User: Which surface does this minibinder cover on its target, an 8-oxo-dGTP diphosphatase from Bacillales?

Target: MFEQSKHLVAVSALVKNRDGHVLMVRTHLRSDTWELPGGFVDAGEPLDQAVCREFLEETGVVIRPLGISGVYYNERLHVLSVVFHAEYVSGEITVQPEEIVEAKFVDLVDSNLDEYIKRPHIQTRTLDAIRTERSVPYETWDL

Starting binder: HRSKSPASEAEDAALIEEYQAQRQAIEDVFQPIDDAIDRVFDPLIAAAGSSSSAASRELRQRRRAVKRVEHKPYRVPLKILVTVFEDLLQ

Co-folded model of the target and the binder:
Amino acid sequence: MFEQSKHLVAVSALVKNRDGHVLMVRTHLRSDTWELPGGFVDAGEPLDQAVCREFLEETGVVIRPLGISGVYYNERLHVLSVVFHAEYVSGEITVQPEEIVEAKFVDLVDSNLDEYIKRPHIQTRTLDAIRTERSVPYETWDL
Amino acid sequence: HRSKSPASEAEDAALIEEYQAQRQAIEDVFQPIDDAIDRVFDPLIAAAGSSSSAASRELRQRRRAVKRVEHKPYRVPLKILVTVFEDLLQ
Repeated sequence: MFEQSKHLVAVSALVKNRDGHVLMVRTHLRSDTWELPGGFVDAGEPLDQAVCREFLEETGVVIRPLGISGVYYNERLHVLSVVFHAEYVSGEITVQPEEIVEAKFVDLVDSNLDEYIKRPHIQTRTLDAIRTERSVPYETWDL
Repeated sequence: HRSKSPASEAEDAALIEEYQAQRQAIEDVFQPIDDAIDRVFDPLIAAAGSSSSAASRELRQRRRAVKRVEHKPYRVPLKILVTVFEDLLQ
């Protein structure tokens, strides 16, 4: 009998405000880089609900997930990362101070990614989300 | 983006082993709590009928909220673990 592998699941989202600026955070754990808000999915938690929860907790912002922009697997750490496209719904930025140093909407474009994002795989998945016009469907069931 | 060298490869292998051990230790504490919560909620959800009912949705939302509270202290060490080792292995 083969032992089933265990994978952690993380979610994040590309969210633009009315000006087309992307919500970004700097965390205390990785304060030298900006990244999309997100975090780990709890057992039994739908991925779209997890990303909404993380945005609200970290930034005070309410979002509506639309679909998936990309899926990324860290082979060494066994972490599956799922990035959503999402709409900004409401909320003023109010950071969770224990986790988040700063959050802001950034005019993030191909030419300034290196200024904000200092990790190549975070840069790759963020750029993919910016460049991808059409989300891939996401669906969940609880039966 | 680290350059690959024999010393770097050996260091990475040791880091991966340490990551896996620490992740397992976190999961060993985490899983029994999750199972205990499911043992309470599963029969209640089953008794509430179809998954589309308001009662069933409320119970599943409540279970998720209880798990989130009960697992919050373990979610932070997991995030620290993954973030730190991602950077170390870059």

Reply: It covers hydrophobic strand residues L8, F40 and V79, loops bearing L29, R30, R76 and L77, and a largely acidic patch around D42, E45 and E58. The binder's second helix supplies most contacts, while its first meets the target's R76 loop. Every structure and binding outcome here is computed rather than measured.

User: The starting binder is our working design. What does a step with the replacements R23->K, S51->P and R64->M do?

Reply: Predicted binding is about the same, so none is kept. K23 retains the hydrogen bond to the target's K6 backbone but loses that to L77. P51 only grazes target L143, and position 64 shifts from target E45 to G44.

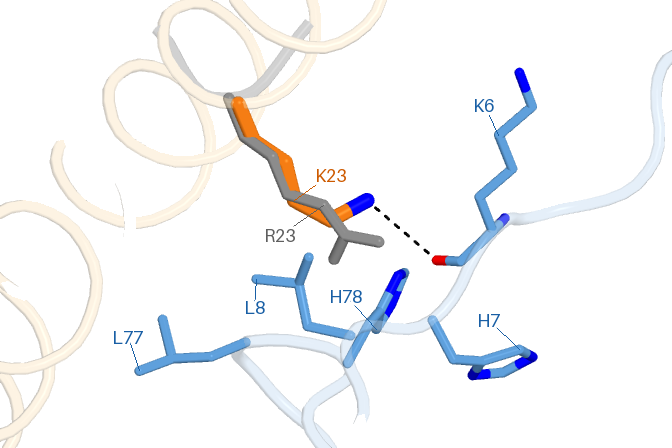
R23->K, with the old side chain gray, the new one orange, and target residues including K6, L8 and L77 blue. In every panel, a dashed line is a polar contact in that particular model; only those that persist from model to model count as bonds in the text.

User: What about D12->E, L78->I and D87->Y?

Reply: There is little change in predicted binding, and the working design stays. E12 still pairs with target R76, and I78 still rests on target L8 and F40. Y87 gives up salt bridges to target R30 and R119, suggesting these are dispensable here.

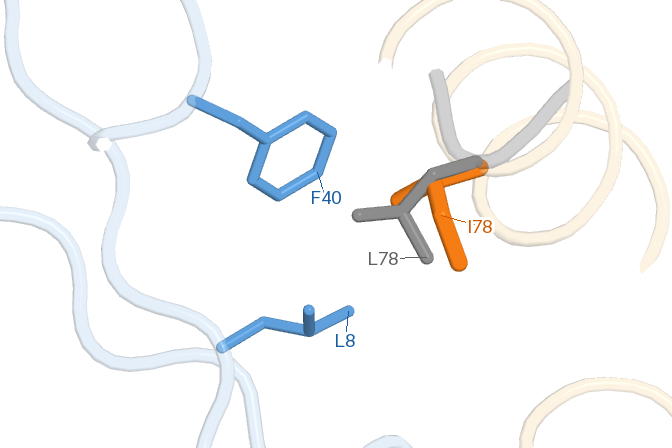
L78->I beside target L8 and F40.

User: And S52->L, R57->K and T83->Y?

Reply: Predicted binding is stronger, and all three enter the working design. On the second helix, Y83 keeps threonine's contacts with target L29 and R30 and adds hydrogen bonds to R30 and E35, plausibly because its ring carries a hydroxyl farther out. Loop residue L52 gains contact with target L143, which K57 only brushes. The credit cannot be divided.

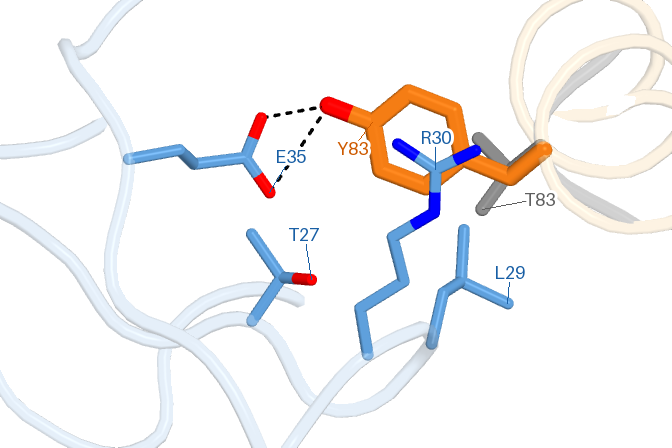
T83->Y among target T27, L29, R30 and E35.

User: How do R23->S, L52->M and Y83->M fare?

Reply: They give weaker predicted binding and are dropped. S23 and M52 lose their predecessors' contacts. M83 lies against target T27, L29 and R30 without tyrosine's hydrogen bonds, so hydrophobic bulk alone may be insufficient there.

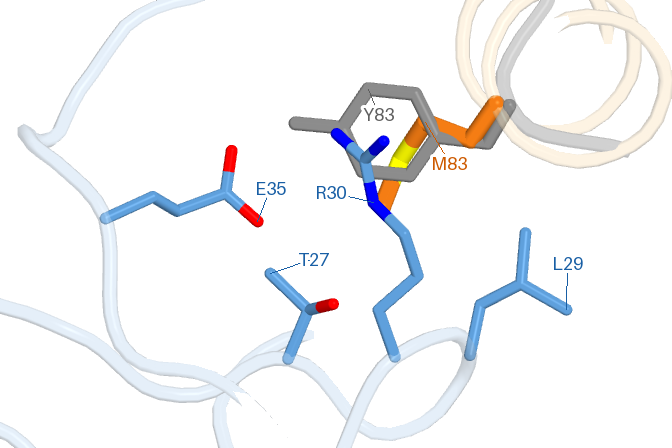
Y83->M among target T27, L29, R30 and E35.

User: What follows from R23->K, S56->N and H71->F?

Reply: Much weaker predicted binding, so nothing carries forward. Beforehand, R23 bonds to the target backbone, H71 touches target D42, and S56 has no steady partner. The variant cannot be placed reliably, so contacts do not explain the drop.

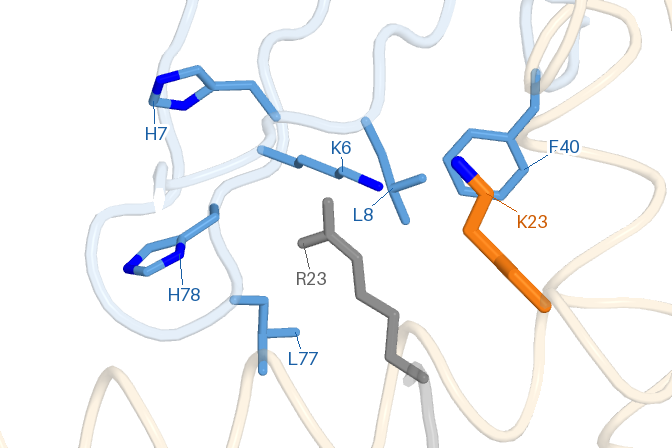
R23->K overlaid on the earlier pose, near target K6, L8 and L77.

User: Suppose the step is S51->T, Q61->E and L78->H?

Reply: Binding is predicted to be much weaker, with no dependable pose, and the step is discarded. S51 and Q61 have little or no target contact, whereas L78 sits on target L8 and F40. Polar histidine may suit that greasy patch poorly.

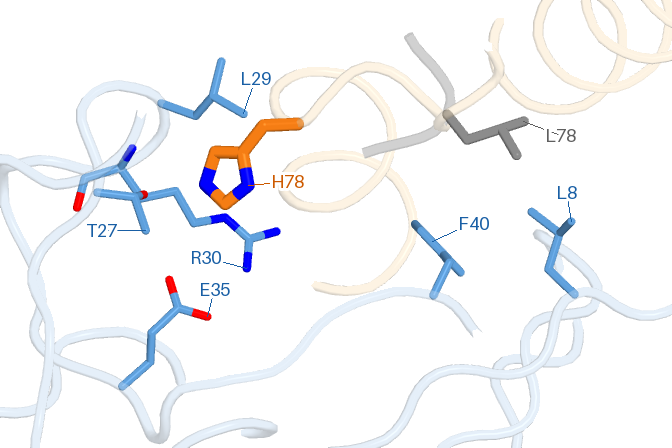
L78->H overlaid on the earlier pose, near target L8, L29 and F40.

User: What do R64->M, R68->N and H71->F do?

Reply: They make predicted binding stronger and join the working design. Along the second helix, position 64 moves from target P46 to G44 and E45, while F71 keeps the contact with target D42. N68 hydrogen-bonds to target D42 and E45 and removes a positive charge beside target R53. A neutral amide plausibly suits these mixed charges, though its effect is not isolated. H71->F is evidently tolerated in this combination.

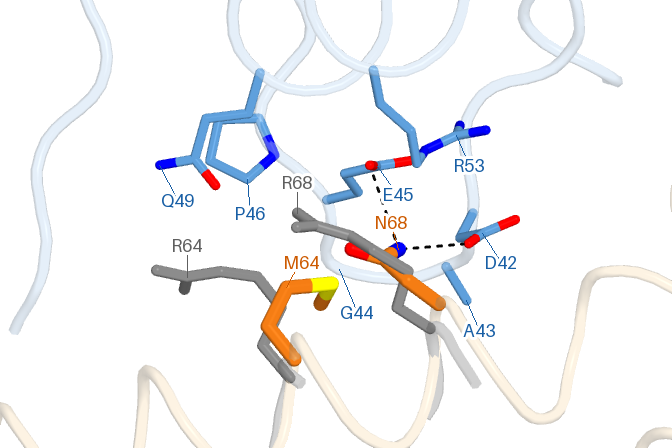
R64->M and R68->N near target D42, G44, E45 and R53.

User: And M64->N, N68->K and R75->F?

Reply: Predicted binding becomes much weaker, so the working design stands. F75 touches target F40 and D42 but cannot form arginine's salt bridges to D42, E54 and E57. K68 pairs with target E45 yet returns positive charge beside R53, and N64 scarcely reaches target G44. Each could contribute.

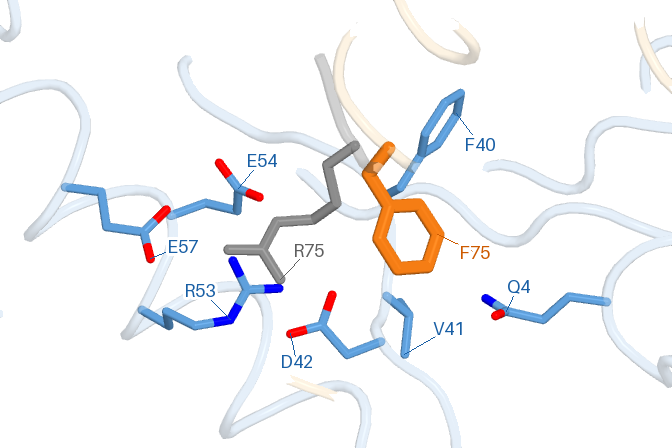
R75->F near target F40, D42, E54 and E57.

User: How about I33->V, S51->P and F85->Y?

Reply: Predicted binding holds level, and none is adopted. Position 33 stays off the interface, P51 keeps contact with target L143, and Y85 leans on target L77 as phenylalanine does, with no evident partner for its hydroxyl.

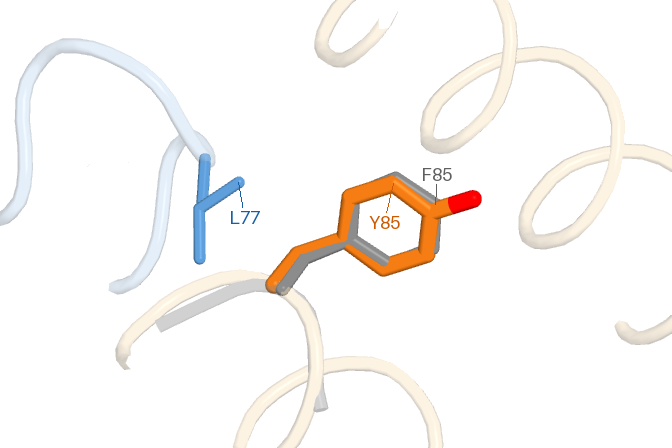
F85->Y beside target L77.

User: What happens with R60->N, N68->R and D87->W?

Reply: The prediction is much weaker binding, and they are set aside. N60 loses the salt bridge to target D142, and W87 those to target R30 and R119. R68 reaches target E45 and Q49 but brings like charge near R53. Binder Y83 also loses its bond to target E35.

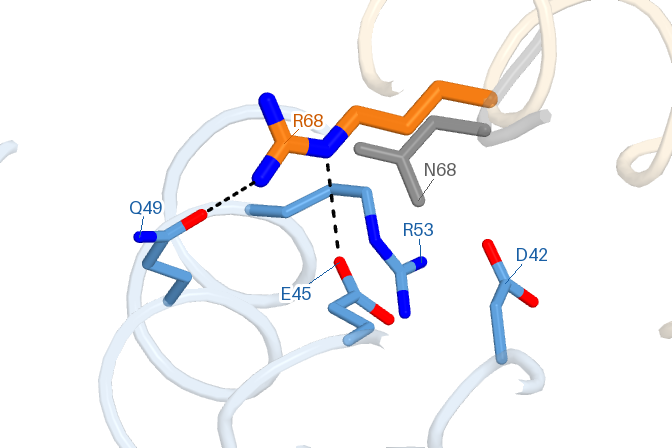
N68->R among target D42, E45, Q49 and R53.

User: And with R23->E, L78->M and E86->Q?

Reply: Modelled binding is much weaker, the placement is uncertain, and none is kept. The step reverses a charge near target K6, reshapes the side chain on target L8 and F40, and neutralizes the partner of target R30. Either charge change might be costly.

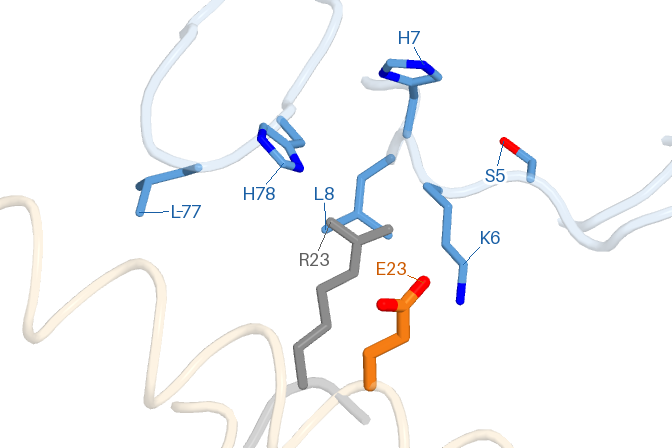
R23->E overlaid on the earlier pose, near target K6, L8 and L77.

User: What of Y19->F, Q31->Y and V82->R?

Reply: Predicted binding is essentially unchanged, so the working design remains. F19 still contacts target L77 but lacks the hydroxyl to bond its backbone, and Y31 only skims the target. R82 keeps valine's contacts with target F40 and V79 and bonds to S81, a gain perhaps offset by nearby target R125.

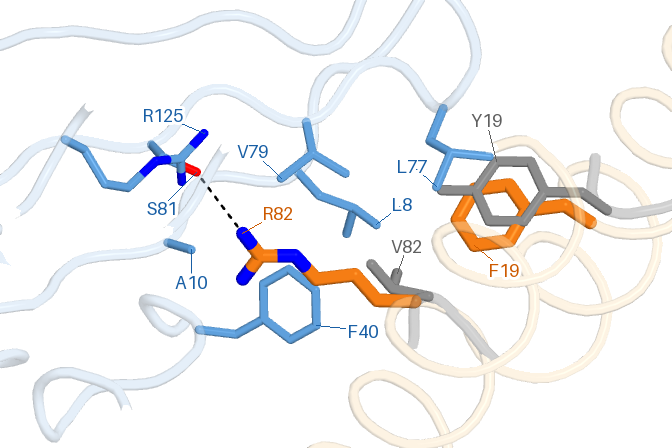
V82->R and Y19->F near target F40, L77, V79, S81 and R125.

User: How does Y19->V, R75->K and E86->L turn out?

Reply: Far weaker in predicted binding, so it is dropped. No trustworthy pose emerges. Valine cannot make Y19's hydrogen bond to target L77, nor leucine E86's salt bridge to target R30. Lysine keeps the charge at 75 but may not span the target's acids as arginine does.

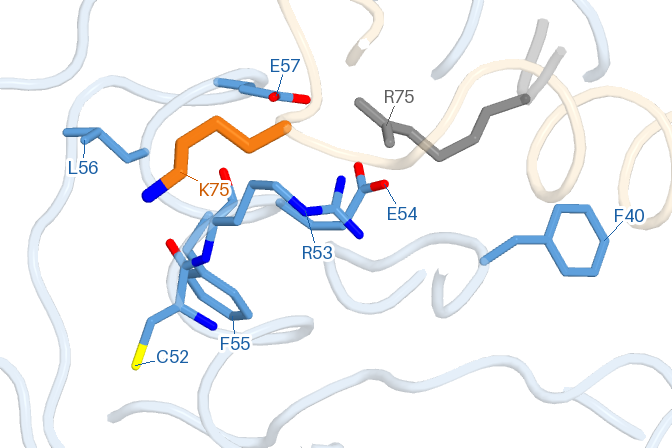
R75->K overlaid on the earlier pose, near target F40, R53, E54 and E57.

User: What about Q20->E, N68->F and R75->I?

Reply: Expected binding is much weaker, and the step is discarded. The new contacts are uncertain, but hydrophobic residues at 68 and 75 cannot reproduce the polar bonds to the target's acidic patch. Q20 is peripheral to begin with.

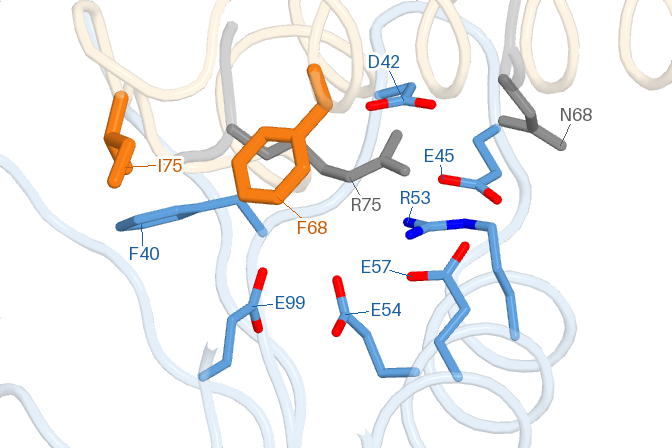
R75->I and N68->F overlaid on the earlier pose, near target D42, E45, E54 and E57.

User: And K67->R, R75->Y and Q90->F?

Reply: These leave predicted binding much weaker, without a reliable pose, and are not kept. K67 and Q90 only graze the target, so losing R75's salt bridges is the likeliest cause.

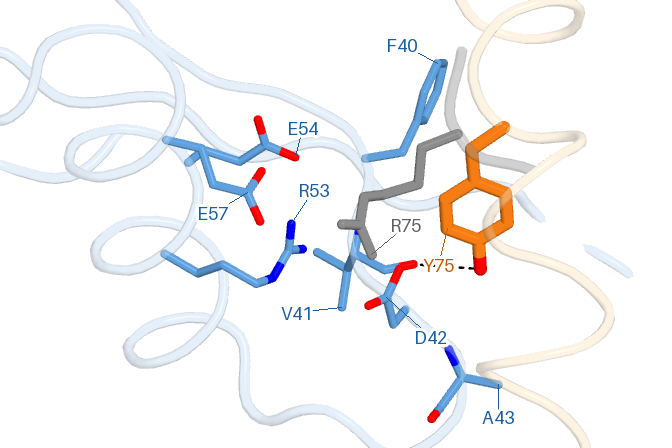
R75->Y near target F40, D42, E54 and E57.

User: What do E27->K, Q31->I and R75->F give?

Reply: Much weaker predicted binding and an unsettled pose, so the working design stays. On the first helix, E27 brushes target L8 and Q31 has no steady partner. Suspicion again falls on removing R75, though it never changes alone.

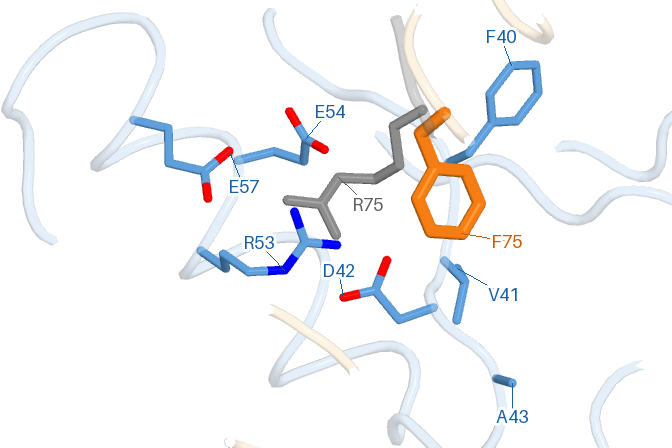
R75->F near target D42, R53, E54 and E57.

User: How do K57->L, N68->S and F71->Y compare?

Reply: Predicted binding is weaker, and they are dropped. The shorter S68 loses asparagine's hydrogen bonds to target D42 and E45, and binder Y83 loses its bond to target E35. These losses may outweigh Y71's added contact with target A43. Position 57 stays marginal.

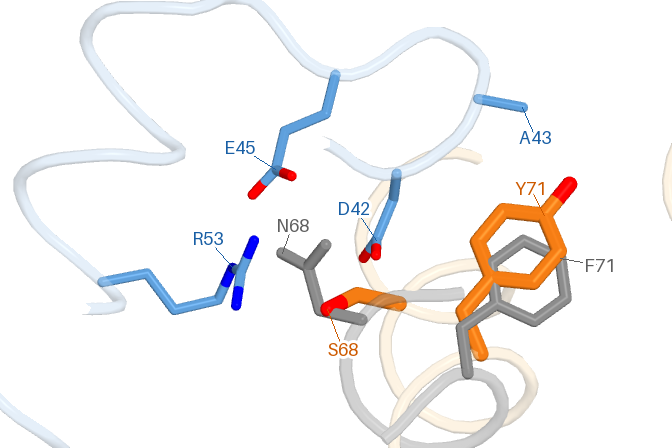
N68->S and F71->Y near target D42, A43, E45 and R53.

User: And S51->M, L78->E and E86->K?

Reply: Computed binding is much weaker, with no credible placement, so none carries forward. E78 would put a charge on target L8 and F40, and K86 would face target R30 with like charge. Both look more disruptive than M51 near target L143.

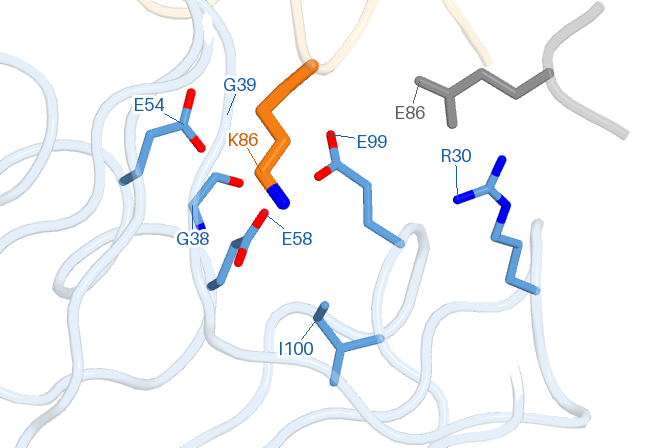
E86->K overlaid on the earlier pose, with target R30, E58 and E99.

User: What about H1->S, R23->K and P77->M?

Reply: Predicted binding is stronger, and all three enter the working design. S1 and M77 make no steady target contact, K23 keeps target L8 but loses the backbone hydrogen bonds, and binder R75 gains contact with target F40. The contacts do not clearly explain the gain. Removing proline may regularize the second helix, a likelier cause than R23->K, which also appears in steps without a gain.

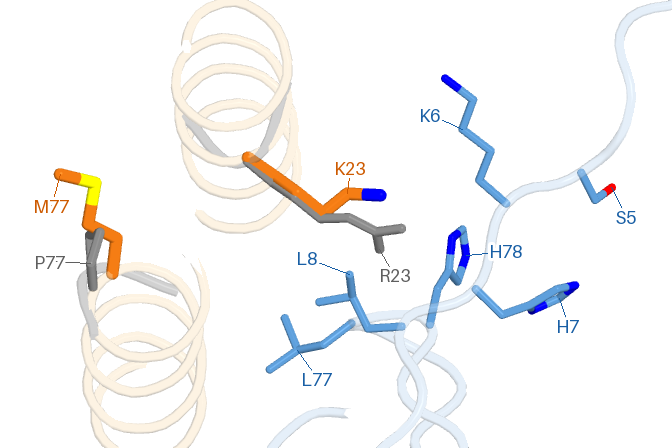
R23->K and P77->M, with target K6, L8 and L77.

User: Which design is best overall?

Reply: The one carrying H1->S, R23->K, S52->L, R57->K, R64->M, R68->N, H71->F, P77->M and T83->Y, with predicted binding far stronger than at the start.

Final binder: SRSKSPASEAEDAALIEEYQAQKQAIEDVFQPIDDAIDRVFDPLIAAAGSSLSAASKELRQRRMAVKNVEFKPYRVMLKILVYVFEDLLQ

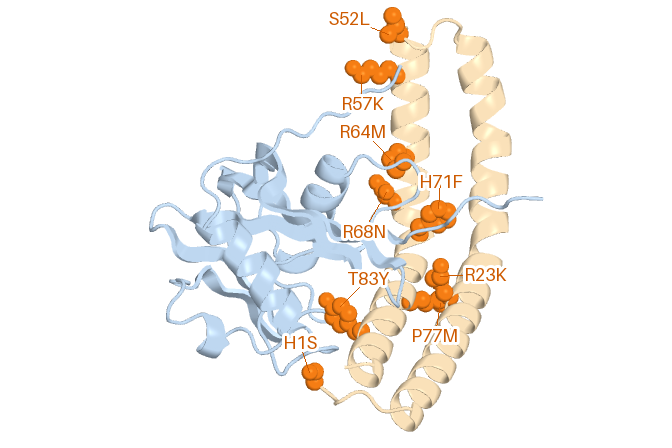
The whole final complex, with the target pale blue, the binder pale orange, and side chains differing from the start as orange spheres.

User: What does this target want from a binder?

Reply: The predictions favor a helix with a hydrophobic center and well-matched polar edges. Binder L78, I80, V82 and F85 cover target L8, L29, F40, V79 and L77. Isoleucine at 78, arginine at 82 and tyrosine at 85 appear tolerated.

At the target's acidic patch, they favor binder arginine at 75 and neutral asparagine at 68, with K79, never varied, pairing with target E58. Tyrosine at 83 combines packing with a hydrogen bond to target E35, and glutamate at 86 complements target R30. Hydrophobic residues at binder 52, 64 and 71, and removal of proline at 77, accompany gains.

Since replacements always come in groups, these preferences are inferences. The predictions argue against replacing binder R75, removing the acid at 86, putting polar or charged residues at 78, or returning positive charge to 68 beside target R53.